# Reshaping a nanobody's interface with ribonuclease VapC

Target, ribonuclease VapC: MGEGFLIDTNILIYYLADAMPEEELPKVEEILRKSFNVSIITKIEFLGWKGHTLEGFEKSKELISFAHVIPLTDEIADIAIELRRKVKVKLPDAVIAATALRHNLTLVTKNVKDFEKIEGLRIYNPFEKVDKRC

Starting binder, a nanobody: EVQLQASGGGLVQPGGSLRLSCAASGIDIEYNWMSWYRQAPGKQREVVATILTLGLTLYQDSVEGRFTISRDMAKNTVYLQMNSLKPEDTAVYFCNAFERRGQFKSYWGQGTQVTVSS

The site was mostly helical. The binder's CDR1 and CDR3 loops lay around target Tyr15, Leu16, Asp18, Glu55 and Lys59, its CDR2 reached target Leu25, Glu29, Arg33 and Phe66, and its framework met target Glu62 and Phe66.

All structures and effects described here were computed, not measured. Each design added swaps to the best binder so far, called the working design. Residues are numbered sequentially along each chain, not by an antibody scheme.

## The CDR2 tip

Relative to the starting binder, L54A with L58K seemed to leave predicted complex formation unaffected. Binder Ala54 kept touching target Glu29 but lost Leu25 and Pro26, while Lys58 retained target Phe66 and added Ser65. Gains and losses may have cancelled, and neither swap was kept.

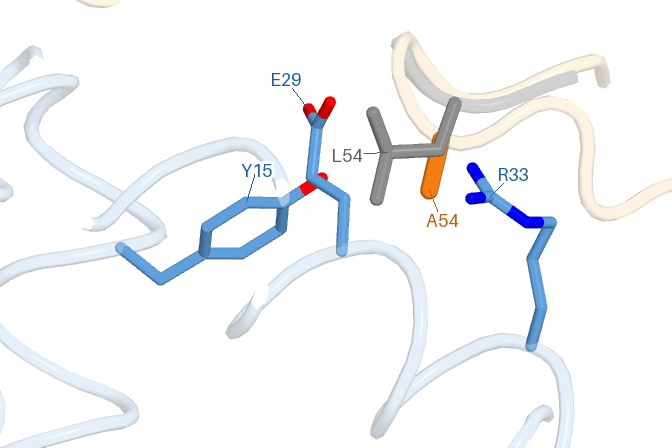
L54A near target Tyr15, Glu29 and Arg33, with the old binder overlaid on the new pose (old side chain gray, new orange, target residues blue). In every panel, a dashed line is a polar contact in that particular model; only those that persist from model to model count as bonds in the text.

Under T53N with L54A, predicted affinity went up. Binder Thr53 had only grazed target Glu29, whereas Asn53 hydrogen-bonded to it through the backbone and rested on target Leu25. Binder Gly55 and Leu56 also gained backbone bonds to Glu29, suggesting a better-seated loop. This became the working design.

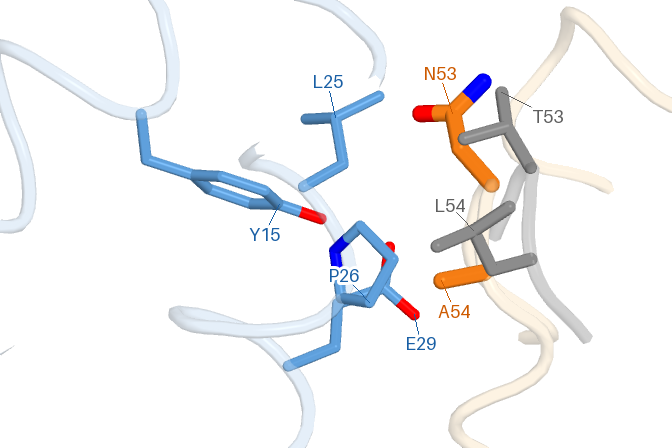
T53N and L54A beside target Leu25, Pro26 and Glu29.

## CDR3 and its neighbors

R100G with G102S probably left the binder holding the target far less tightly in the model. Binder Arg100 had formed a salt bridge with target Glu22, bonded to the Tyr15 backbone and lain against Leu16 and Leu25. Glycine, having no side chain, could replace little of this. Binder Ser102 also lost Gly102's backbone bond to target Asp18.

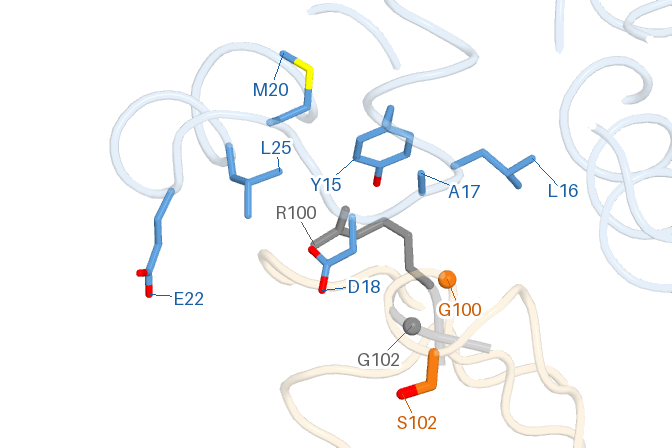
R100G and G102S near target Tyr15, Leu16, Asp18, Glu22 and Leu25.

The variant carrying N96E and F98L was predicted to be strongly detrimental. Binder Asn96 had hydrogen-bonded to target Lys59, and Phe98 had leaned on target Glu55 and Lys59. The variant could not be placed reliably, leaving no new contacts to explain the loss.

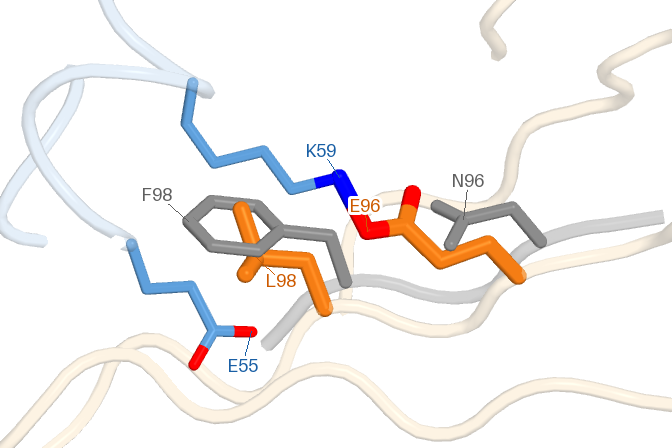
N96E and F98L with target Glu55 and Lys59.

Relative to the working design, L52Y with F104P seemed to favor modelled complex formation. Binder Tyr52 kept target Tyr15 and exchanged Glu29 for Leu63, a nonpolar partner that plausibly suited its ring. Binder Pro104 touched target Thr53, where Phe104 had touched Leu16. Binder Phe98 took up Leu16, and Arg100 formed a salt bridge with target Asp18. Both swaps were carried forward, their separate contributions unknown.

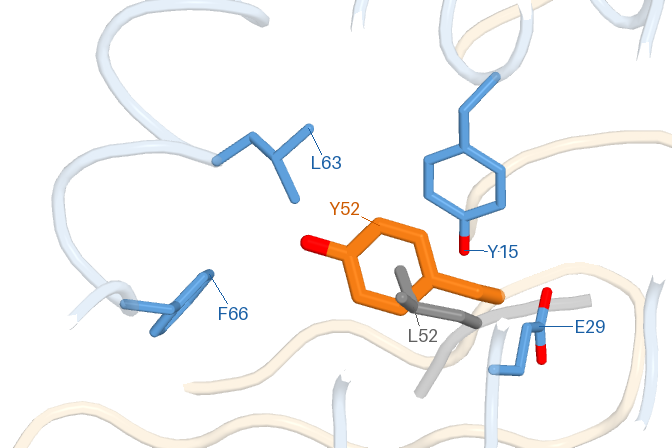
L52Y among target Tyr15, Glu29, Leu63 and Phe66.

## CDR2 along the target's Glu29 helix

Under A54N with N96Q, predicted affinity fell sharply. Binder Gln96 preserved the bond to target Lys59, but Asn54 kept only target Leu25, losing Ala54's contacts with Pro26 and Glu29. Binder Asn53 and Gly55 lost their backbone bonds to Glu29 too, so the loop may have been unseated.

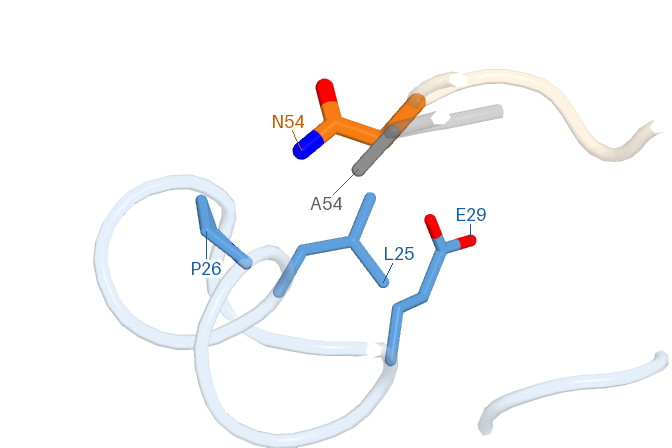
A54N beside target Leu25, Pro26 and Glu29.

L56I with Y59G was expected to leave the binder attached far less tightly. Binder Leu56 had nestled against target Glu29, Leu32 and Arg33, with a backbone bond to Glu29. Ile56, which branches closer to the backbone, lost both Leu32 and that bond. Binder position 59 hardly met the target either way, although glycine there could have loosened the fold.

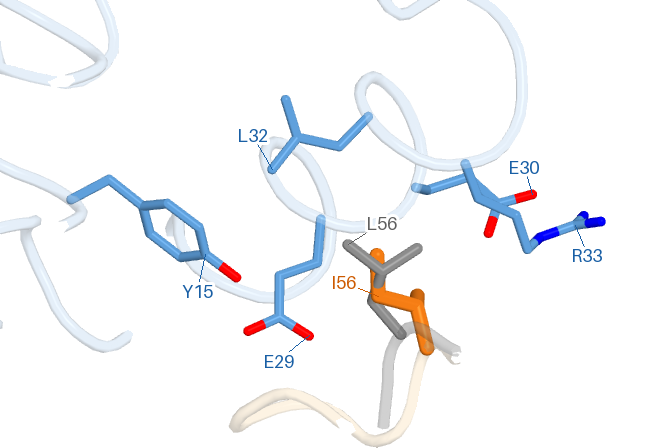
L56I near target Glu29, Leu32 and Arg33.

For L56H with L58M, the computed verdict was strongly detrimental. Binder His56 likewise lost target Leu32 and the Glu29 bond. Binder Met58 kept Leu58's contacts with target Phe36 and Phe66 and even reached Leu32, but this apparently did not compensate.

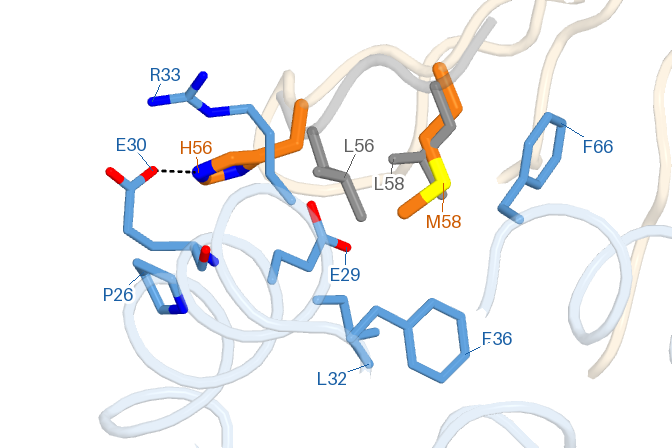
L56H and L58M with target Glu29, Leu32, Arg33, Phe36 and Phe66.

Compared with the working design, L56E with S106Y seemed to disfavor predicted complex formation heavily. No dependable pose emerged. A glutamate at binder position 56 might have been repelled by target Glu29, while Tyr106 added bulk where serine had only skimmed target Glu55 and Lys59.

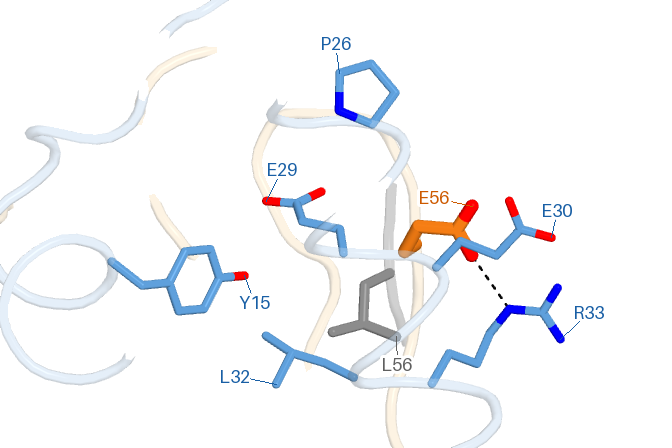
L56E with target Glu29, Leu32 and Arg33.

Under L56I with R100I, computed affinity dropped steeply. The model found no trustworthy arrangement. Besides altering binder Leu56, the pair removed the positive charge that had let binder Arg100 pair with target Asp18, and either change could have mattered.

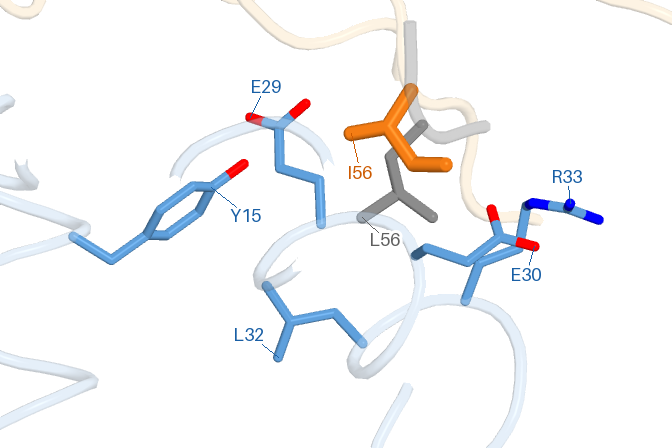
L56I alongside target Tyr15, Glu29, Leu32 and Arg33.

L56T with R101K probably left the binder gripping less tightly, according to the prediction. Binder Thr56 added hydrogen bonds to target Glu29 but no longer reached Leu32. Binder Lys101 still touched target Asp18, without Arg101's salt bridge. Extra hydrogen bonds thus did not guarantee a better design.

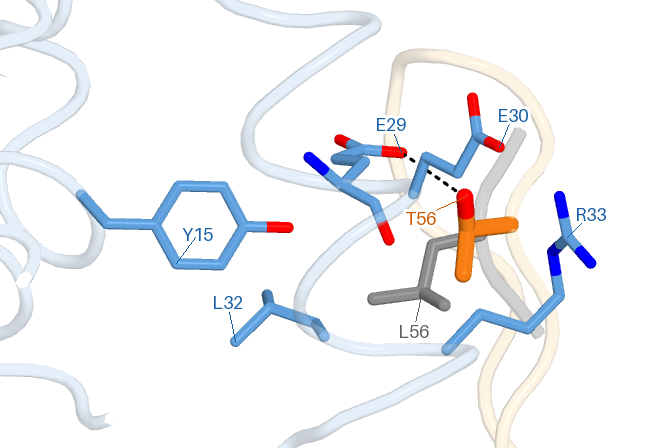
L56T against target Glu29, Leu32 and Arg33.

## The aromatic contacts and the target's Lys59 helix

The L58I and S106N variant was computed to be detrimental. Binder Asn106 gained a backbone bond to target Glu55, but Ile58 touched only target Phe66, where leucine had also reached Phe36. Binder Val47 lost Phe66 as well, so thinner coverage of these rings may have outweighed the new bond.

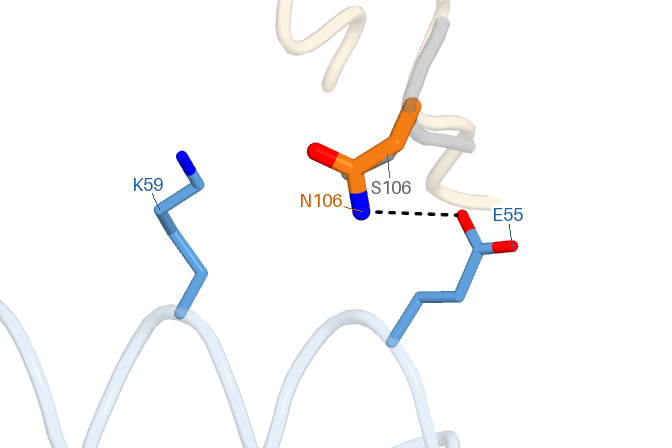
S106N near target Glu55 and Lys59.

Relative to the working design, Y31N with W33Y appeared to favor predicted complex formation. Binder position 31 made no lasting target contact before or after. Binder Trp33 had rested on target Tyr15 and Leu16, whereas Tyr33 hydrogen-bonded to both their backbones and lay against Leu16 and Lys59. Binder Ser35 gained bonds to target Lys59 and Glu62. The slimmer ring and its hydroxyl plausibly fitted better, although W33Y was never tested alone. Both swaps joined the working design.

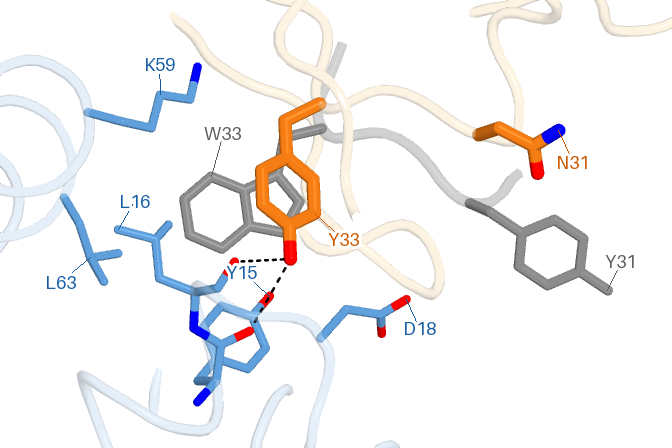
Y31N and W33Y with target Tyr15, Leu16 and Lys59.

Under A54P with L56V, expected affinity went down greatly, and no reliable pose remained. Binder Ala54 had made a backbone bond to target Glu29, and proline lacks the amide hydrogen to donate one. Valine may also have been too short to take over binder Leu56's contact with target Leu32.

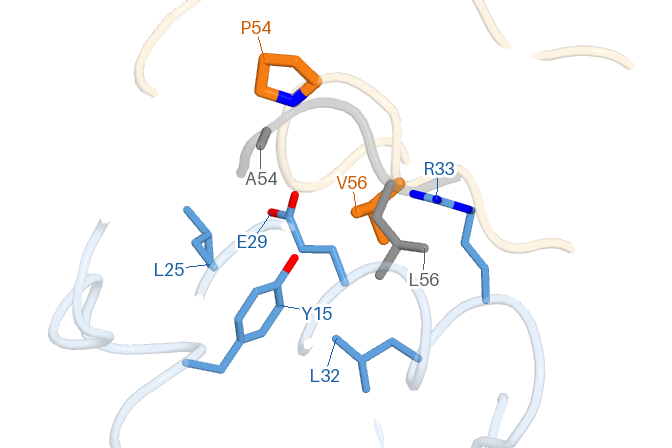
A54P and L56V near target Leu25, Glu29, Leu32 and Arg33.

Y52H with N53S was predicted to leave the binder less tightly bound. Binder Tyr52 had by then spanned target Tyr15, Leu63 and Phe66 and bonded to Glu62. The smaller His52 engaged only Tyr15, while Ser53 lost Asn53's packing against target Tyr15 and Leu25. Both side chains seemed too short to cover this surface.

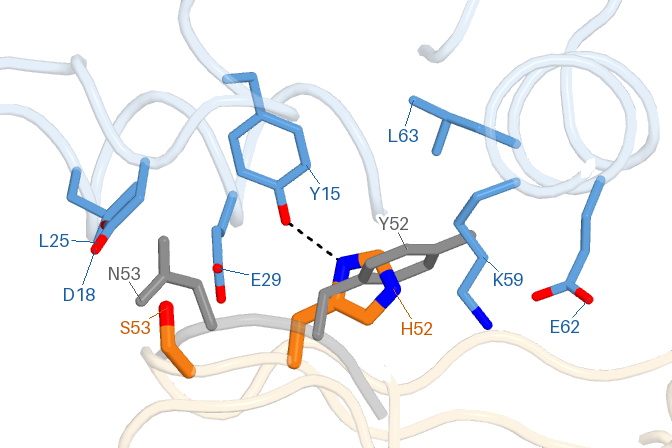
Y52H and N53S among target Tyr15, Leu25, Glu62 and Leu63.

The modelled verdict on T57S with K105R was inconsequential. Binder position 57 stayed clear of the target, and Arg105 lost Lys105's backbone bond to target Glu55, suggesting that this bond mattered little. The working design stayed unchanged.

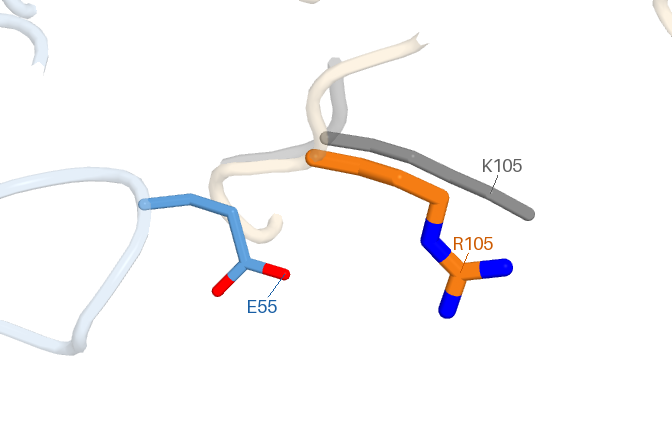
K105R beside target Glu55.

Against the working design, T50K with Y59F seemed to disfavor computed complex formation severely. Binder Thr50 had bonded to target Glu62 and sat against Phe66, while Tyr59 only brushed Phe66. Lysine might have been too long here despite complementing the glutamate's charge, but without a credible pose the cause remained uncertain.

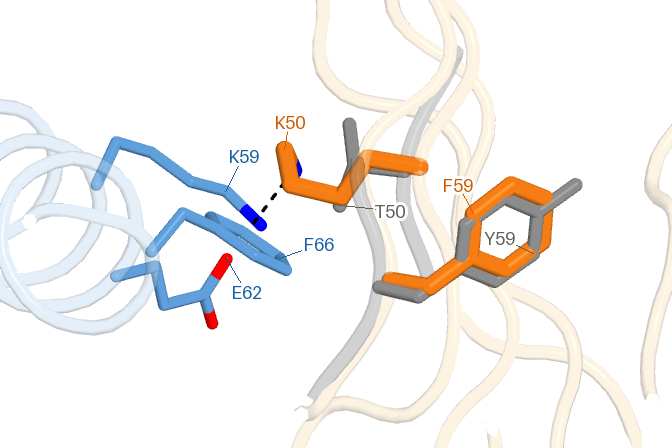
T50K and Y59F with target Lys59, Glu62 and Phe66.

## The whole interface

The best design carried Y31N, W33Y, L52Y, T53N, L54A and F104P. It was predicted to bind far better than the starting binder, with a confidently modelled interface.

Its sequence: EVQLQASGGGLVQPGGSLRLSCAASGIDIENNYMSWYRQAPGKQREVVATIYNAGLTLYQDSVEGRFTISRDMAKNTVYLQMNSLKPEDTAVYFCNAFERRGQPKSYWGQGTQVTVSS

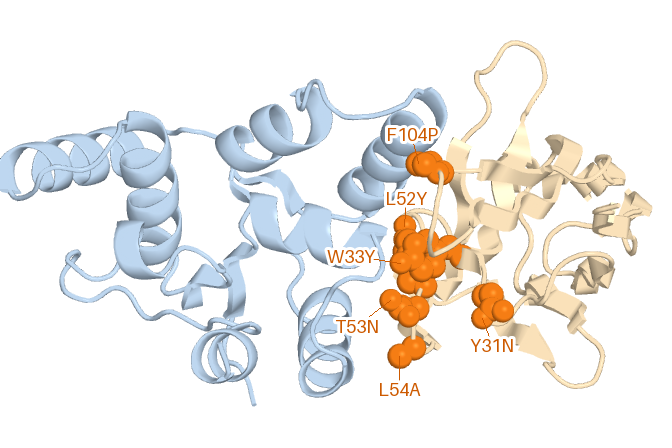
The final complex, with the target pale blue, the binder pale orange and side chains that differ from the start as orange spheres.

Because swaps came in pairs, the lessons for single positions are inferences. The predictions favored tyrosines at binder positions 33 and 52, combining ring packing with hydrogen bonds to the target's Tyr15–Leu16 backbone and Glu62, respectively. They favored Asn53 and a small Ala54 at the CDR2 tip, beside target Leu25 and Glu29. Binder Leu56 and Leu58 supplied nonpolar cover for target Leu32, Phe36 and Phe66.

The preferred design also had short polar side chains, binder Ser35 and Thr50, facing target Glu62, with binder Asn96 and Phe98 retained near target Lys59. Arginines at binder positions 100 and 101 met the negative charge of target Asp18.

The predictions argued most consistently against replacing binder Leu56, since every design that did so fared worse, even with isoleucine. Designs that removed either arginine, put asparagine or proline at 54, shrank residues 52 and 53, or placed lysine at 50 were also disfavored.